The starting design is a nanobody (VHH) modelled against a mostly helical surface of a DUF7041 domain-containing protein from Araneoidea. Every structure and every effect on binding described here is computed, not measured.

Target sequence: MPNEWDSNQISHVVVKPPPFWKHNPVLWFGRLEAQFELAKILNDTTKFNYVLSAVESDILNSVSDLVLKPPENGKYDALKKRLIKVHSESEDSNIRILL

Starting nanobody: QLQLVESGGGLVQAGGSLRLSCTASGFTIQMGWFRQGPGKEREFVASIQMAGDSTYYADSVKGRFTISRDNAKNTLYLQMNSLKSEDTAVYYCATGKRFSFGYELPSNYKYWGKGTRVTVSS

Predicted complex (target, then binder):
């Protein structure tokens, strides 16, 4: 939610995260968090919803417990950690295949 | 493919009630009800976000309709009370590939049921 002069400039440019990067989720979250800083997005629930908007439902199924019943606080960090854990292991497997 | 099947439509007198159901064949993050009346564009009725159970309603149905879901059954409900003749429409349940902040826009929903007809007689 824009609340400042810089937010007013950015509010004419909607934050639109790229589709989730299964093969490099750490970098993806880094880019998302840079967008949050630019747009002055601080609210936990708002950040959580941006992740849900960028990650397709079939991927979210692997973390459905967090989606169905998120903790009242820290829901963004919980989802971020879970998605990184699940897909960083897949990225390691892909690197081994290429070698 | 994700499949959505609506049920519960029928003929009801004005002032009456109906409960619509929509069963999804798999996990859904956000679901909505839309309707299309005779000669009209498809319009938003209600939506629910799975996370935190946030609900949203079109002004025309607010206070009369209630959206809810049963996650164990993958089923979405629309309780319709105090029905009016202008509520006559085919009602569709819908879901998208991912959550959308634009929950009122049909273009944000990828998967649609075939619809269930509600007729409100005066």
């Amino acid at each position: 939610m824009p609340n400042e002069w810089d937010s007013n400039q950015i509010s004419h440019v909607v934050v639109k995260p790229p589709p989730f990067w299964k093969h490099n989720p750490v970098l993806w979250f880094g880019r998302l968090e840079a967008q949050f800083e630019l747009a002055k997005i601080l609210n936990d629930t708002t950040k959580f919803n941006y992740v849900l908007s960028a990650v397709e439902s079939d991927i979210l199924n692997s973390v459905s417990d967090l989606v169905l019943k998120p903790p009242e606080n820290g829901k963004y960090d919980a989802l971020k950690k879970r998605l990184i854990k699940v897909h960083s292991e897949s990225e390691d497997s892909n690197i081994r295949i290429l070698l | 493919q994700l499949q959505l099947v609506e049920s519960g439509g029928g003929l009801v007198q004005a002032g009456g009630s109906l409960r619509l159901s929509c069963t999804a064949s798999g996990f859904t993050i956000q679901m909505g009800w839309f309707r299309q009346g005779p000669g009209k564009e498809r319009e938003f009725v209600a939506s629910i976000q799975m996370a935190g159970d946030s609900t949203y309603y079109a002004d025309s149905v607010k206070g009369r309709f209630t959206i809810s879901r049963d996650n164990a059954k993958n089923t979405l409900y629309l309780q319709m009370n105090s029905l009016k003749s202008e509520d006559t429409a085919v009602y569709y349940c819908a879901t998208g590939k991912r959550f959308s902040f634009g929950y009122e826009l049909p273009s944000n929903y990828k998967y649609w049921g075939k619809g269930t007809r509600v007729t409100v007689s005066s």

Numbering runs sequentially along each chain, with no antibody scheme. The binder's F27 and I29 cover a patch around target L60 and V67, with binder M50 and A51 nearby, against target V67 and F48 respectively. The binder loop carrying K97, R98, F99 and F101 follows the target from N49 to S57. Binder Q49 hydrogen-bonds to target N49, and binder N71 rests on target L68. Each mutant alters the binder and is built from, and compared with, the best design so far.

Binder M50 rests on target V67, and G96 grazes target S57. What does M50R/G96R do?

The mutant comes out far behind in the prediction, with no reliable placement on the target. Arginine may be too bulky or too charged for either site, but the two effects cannot be separated.

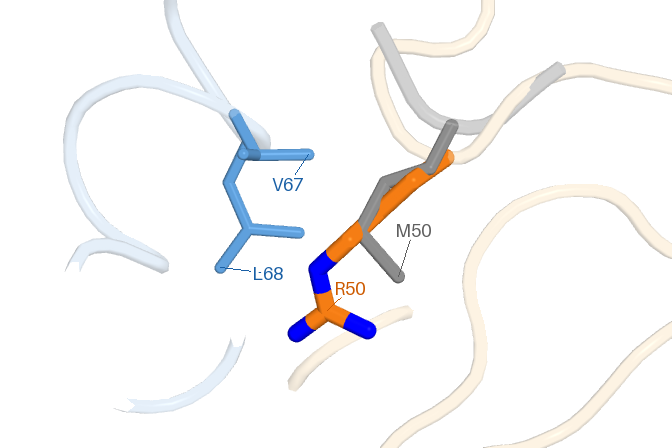
M50R is overlaid on the earlier pose near target V67 and L68, with the old side chain gray, the new one orange and target residues blue. These views use one predicted model apiece and draw its polar contacts as dashes; a bond that most other predictions lack is treated as absent in the text.

Binder K97 hydrogen-bonds to target S57 through its backbone. Does reversing its charge with K97E matter?

In the prediction it comes out behind, and its pose is uncertain. Glutamate has the same backbone, so the likelier trouble is repulsion from nearby target E56.

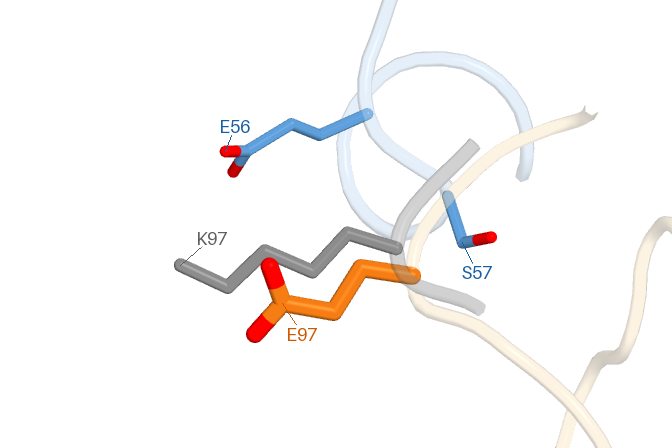
K97E is shown beside target E56 and S57.

Binder F27 lies across target S57, L60, N61, S64 and V67. How does F27T fare?

It comes out far behind, and the prediction settles on no clear complex. A small, polar threonine probably cannot cover the surface that the ring spans.

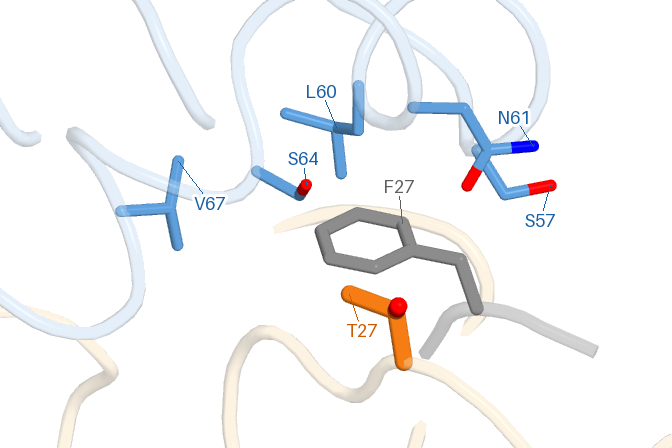
F27T is shown with target S57, L60, N61, S64 and V67.

What if the same ring, on the same patch, gains a hydroxyl through F27Y?

This too lands far behind in the prediction, without a dependable pose. Being aromatic is apparently not enough, and the site may lack room or a bonding partner for the hydroxyl.

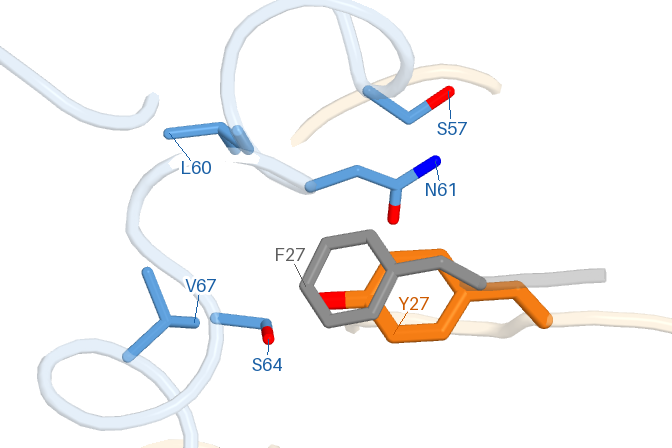
F27Y appears among target S57, L60, N61, S64 and V67.

Binder F99 sits against target N49, L52 and S53, and its backbone hydrogen-bonds to that of L52. What follows from F99Q?

The prediction puts the mutant far behind and cannot place it with confidence. Glutamine's flexible, polar side chain is probably a poor substitute for a broad ring lying against the helix.

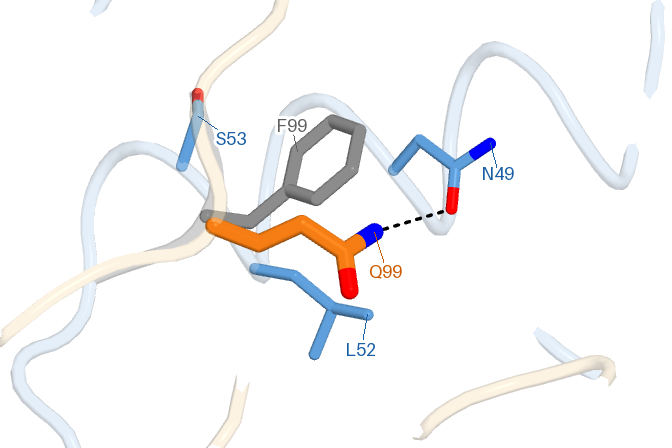
F99Q is shown against target N49, L52 and S53.

And if F99S puts serine in place of that ring on target N49, L52 and S53?

Serine also comes out far behind, leaving the predicted pose unresolved. The backbone bond remains chemically possible, which suggests that it needs side-chain packing to support it.

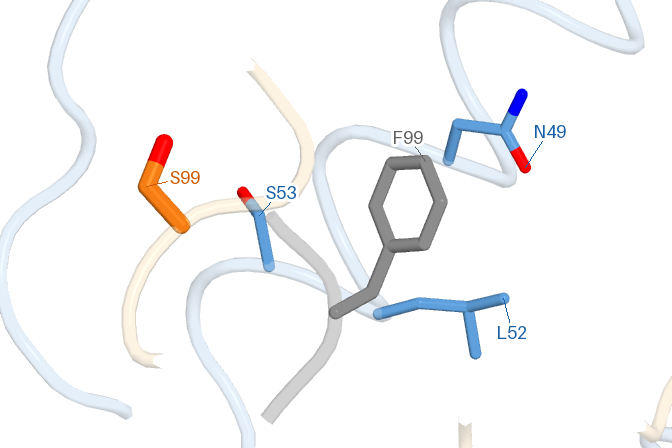
F99S is overlaid on the earlier pose beside target N49, L52 and S53.

Binder F101 touches target N49 and Y50. What is the effect of F101L?

The mutant falls far behind in the prediction, and no trustworthy arrangement emerges. Leucine is still hydrophobic, so the ring's flat shape or reach beside target Y50 may be what counts.

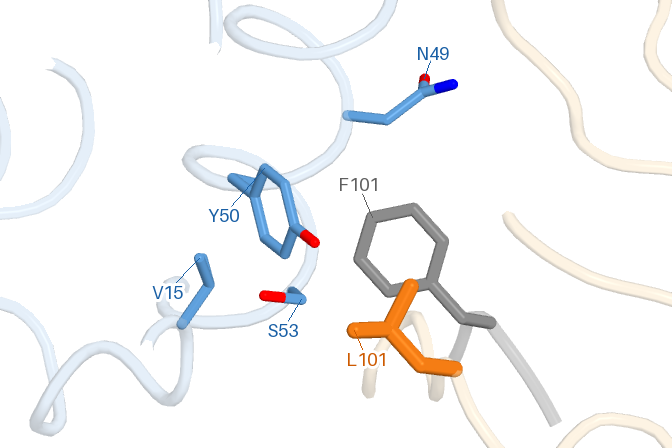
F101L is shown with target V15, N49, Y50 and S53.

Binder G52 only brushes target P70. What happens when G52W adds a large side chain?

The two designs come out about level in the prediction. Tryptophan reaches target T45, P70 and K75, while binder I29 loses contact with target L52, so gain and loss may cancel. The starting design remains the best design so far.

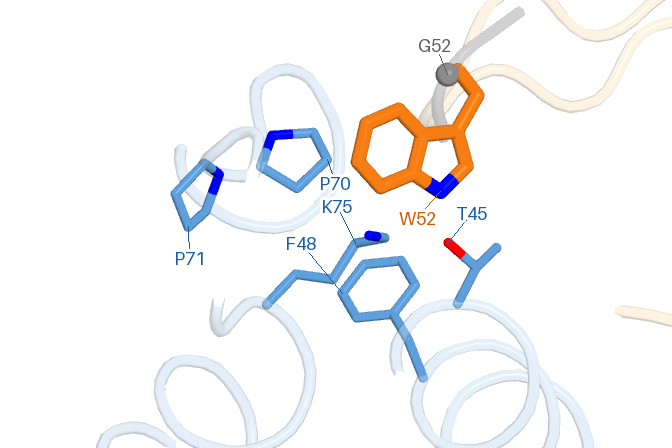
G52W is shown near target T45, F48, P70, P71 and K75.

How does F99Y, which adds a hydroxyl to the ring on target N49, L52 and S53, compare?

It comes out ahead in the prediction and becomes the best design so far. Tyrosine keeps those contacts and the backbone bond to target L52, although binder I29 slips off target V67. Retaining the ring probably preserves the fit, but the contacts do not explain the gain.

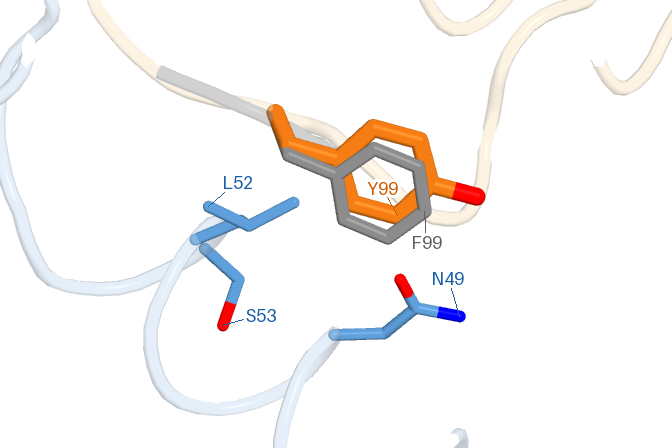
F99Y appears beside target N49, L52 and S53.

Binder R98 now lies along target S53, A54, V55 and E56, forming a salt bridge with E56. What does R98K change?

Despite keeping the positive charge, the mutant comes out far behind in the prediction. Lysine still touches target S53 and A54 but loses V55 and E56, salt bridge included. Arginine's longer reach and broad, flat tip probably let it pack and pair at once.

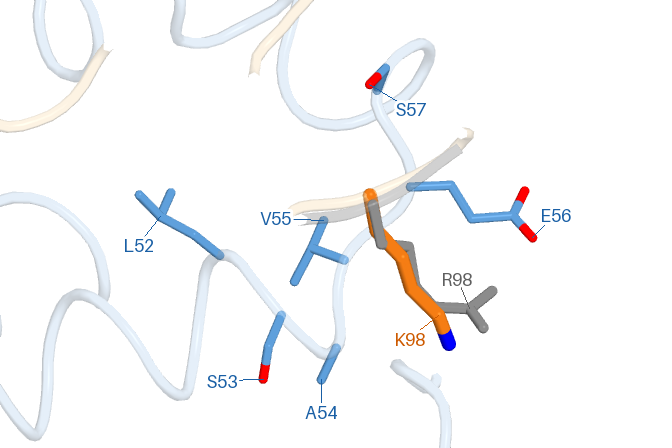
R98K is shown along target residues L52 to S57.

Binder I29 contacts target L52 and L60, while R98 spans target S53 to E56. Where does I29P/R98Y land?

It lands far behind in the prediction, with no well-defined complex. Tyrosine cannot form the salt bridge and proline may distort its loop, so either or both could be responsible.

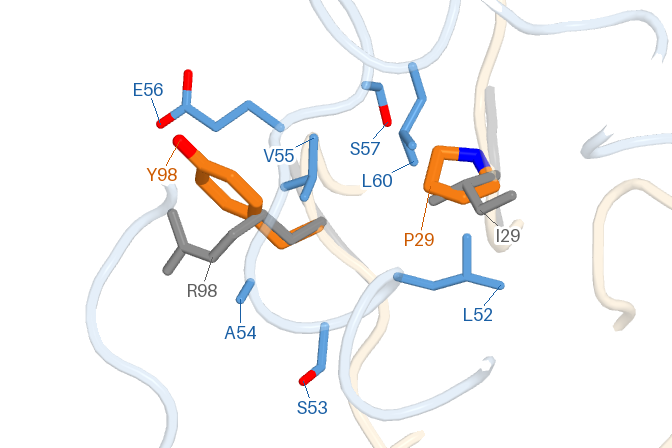
I29P/R98Y is overlaid on the earlier pose near target L52 to S57 and L60.

With Y99 in place, binder F27 touches target S57, L60, N61, S64 and L68. How does F27Y do in this setting?

Once again it comes out far behind, and its predicted position is unreliable. The repeat strengthens the inference that this patch disfavors a polar tip on the ring.

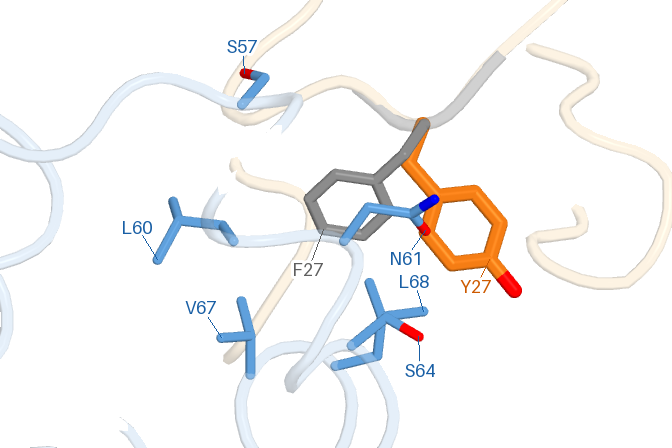
F27Y is overlaid on the earlier pose with target S57, L60, N61, S64, V67 and L68.

Binder T28 makes no consistent contact with the target. What comes of T28I?

The mutant comes out ahead in the prediction, so T28I joins F99Y in the best design so far. Isoleucine makes no lasting contact either, leaving the gain unexplained by the interface. It might influence the loop that presents binder F27 and I29.

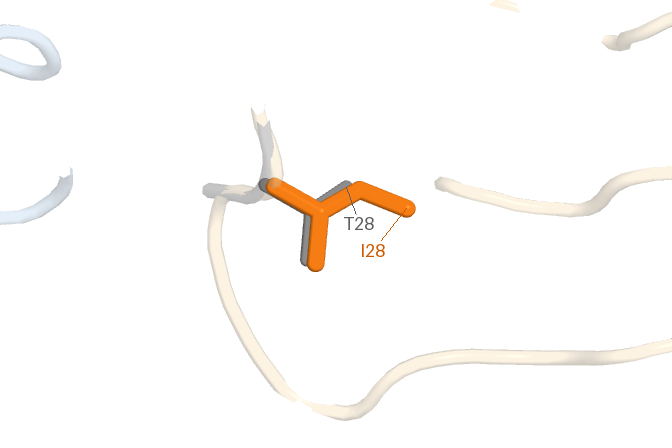
T28I is shown with no target residue close enough to draw.

Binder Y99 rests on target N49, L52 and S53 and shares a backbone bond with L52. What about Y99V?

The prediction leaves it far behind, with no convincing pose. Valine is hydrophobic but short and branched. Together with glutamine and serine, it points to a need for an aromatic ring here.

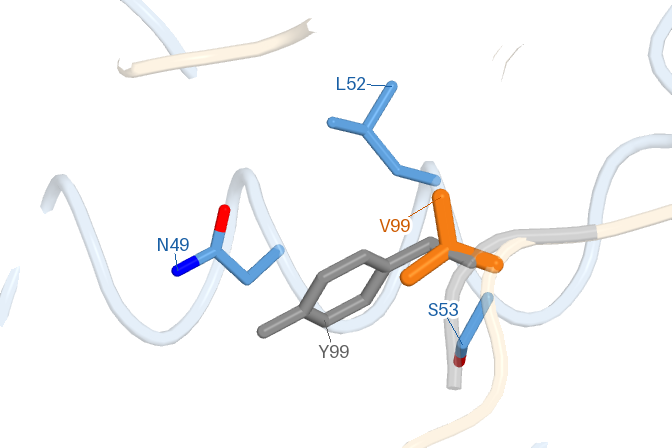
Y99V is shown with target N49, L52 and S53.

Binder Q49 hydrogen-bonds to target N49, and F101 now touches target N49, Y50 and S53. How does Q49T/F101Q turn out?

The pair comes out far behind in the prediction and cannot be placed reliably. Losing the ring could suffice, given F101L, but threonine may also be too short for the hydrogen bond.

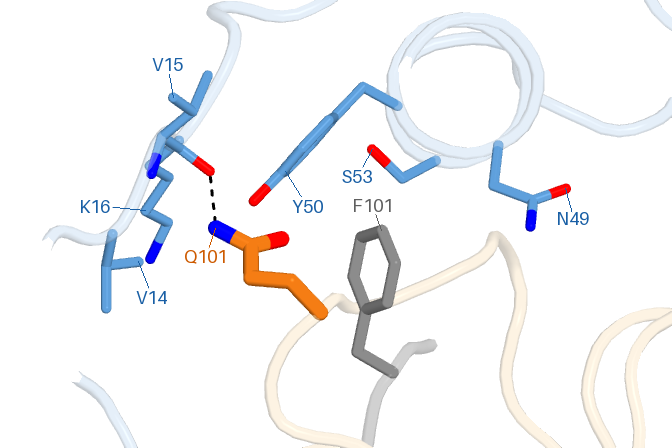
F101Q is shown near target V14, V15, K16, N49, Y50 and S53.

Binder G52 now skims target V67, L68 and P70. What does a negative charge from G52E bring?

The mutant comes out roughly even in the prediction and is not kept. Glutamate forms a salt bridge with target K75, and binder F27 regains target V67. A bridge at the rim may barely repay the cost of drawing its charges out of water. As with tryptophan, extra contact brings no clear benefit.

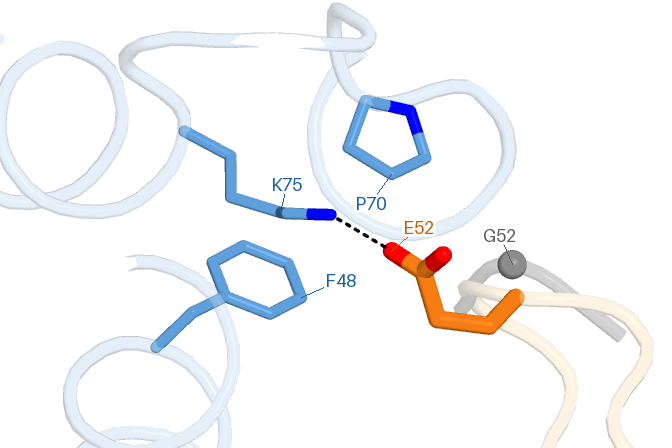
G52E is shown with target F48, P70 and K75.

What happens when F27V replaces the ring on target S57, L60, N61, S64 and L68 with a small hydrophobic group?

Valine ends up far behind in the prediction, its placement in doubt. Taken with threonine and tyrosine, this suggests that the site needs a side chain both large and nonpolar.

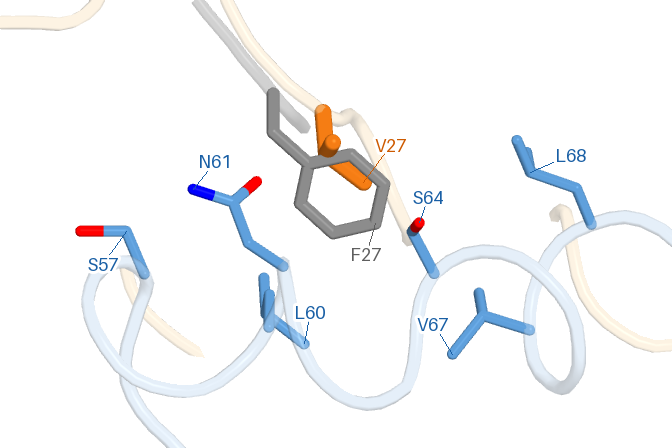
F27V appears against target S57, L60, N61, S64, V67 and L68.

Binder G52 lightly touches target V67, L68 and P70, and binder D53 has no regular partner on the target. What does G52T/D53G do?

It comes out ahead in the prediction, and both mutations enter the best design so far. Threonine only grazes target T45 and F48, and glycine makes no persistent contact, so the contacts offer little explanation. Shifting the glycine may let the loop settle differently, but neither mutation can be credited alone.

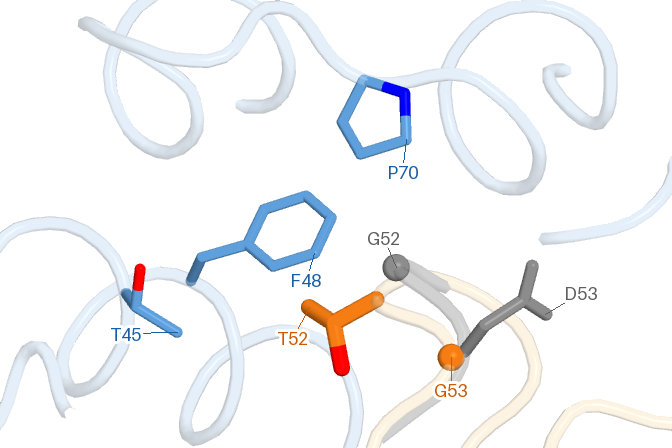
G52T/D53G is shown near target T45, F48 and P70.

Binder Y99 contacts target N49, L52 and S53, and F101 contacts target N49, Y50 and S53. What if Y99F/F101Y moves the hydroxyl from one ring to the other?

The swap comes out far behind in the prediction, with no secure pose. Phenylalanine at binder position 99 supported a pose earlier, so suspicion falls on the hydroxyl at 101, although that mutation is not tested alone.

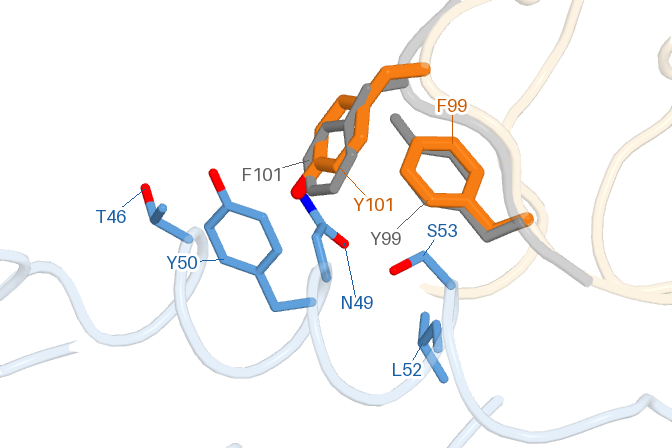
Y99F/F101Y is shown with target T46, N49, Y50, L52 and S53.

The best design overall is T28I/G52T/D53G/F99Y, which comes out far ahead of the starting nanobody in the prediction and has a confidently modelled interface.

Its sequence: QLQLVESGGGLVQAGGSLRLSCTASGFIIQMGWFRQGPGKEREFVASIQMATGSTYYADSVKGRFTISRDNAKNTLYLQMNSLKSEDTAVYYCATGKRYSFGYELPSNYKYWGKGTRVTVSS

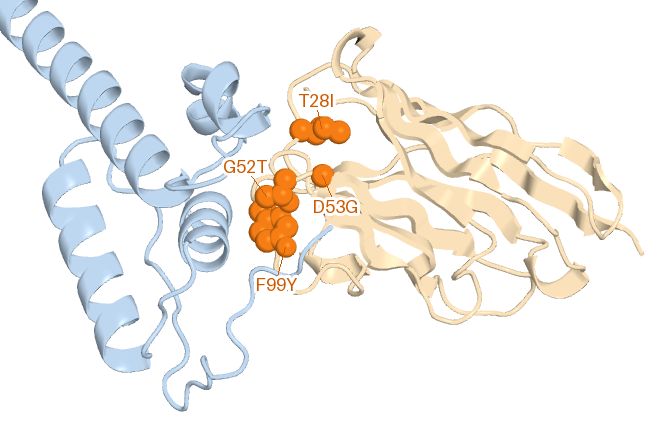
The whole final complex is shown with the target pale blue, the binder pale orange and the side chains that differ from the start as orange spheres.

Against this target, the predictions favor a binder built around aromatic packing and a well-placed arginine. Binder position 27 calls for phenylalanine over target L60, N61 and S64. Position 99 calls for a ring against target N49, L52 and S53, with tyrosine ahead of phenylalanine, and position 101 for phenylalanine beside target Y50. At position 98, arginine forms a salt bridge with target E56 that lysine does not reproduce. Binder K97, whose backbone bonds to target S57, is preferred to glutamate. Binder I29 on target L52 and L60, and Q49 bonded to target N49, seem worth keeping, though neither is mutated alone.

The predictions disfavor removing any of these rings, adding a hydroxyl at binder position 27 and possibly 101, and shortening the arginine. Reaching for target K75 from binder position 52 brings no clear advantage. Apart from tyrosine at 99, the predicted gains lie beside the main contacts, with isoleucine at 28 and the threonine and glycine pair at 52 and 53, where residues hardly touch the target but may shape the loops that do.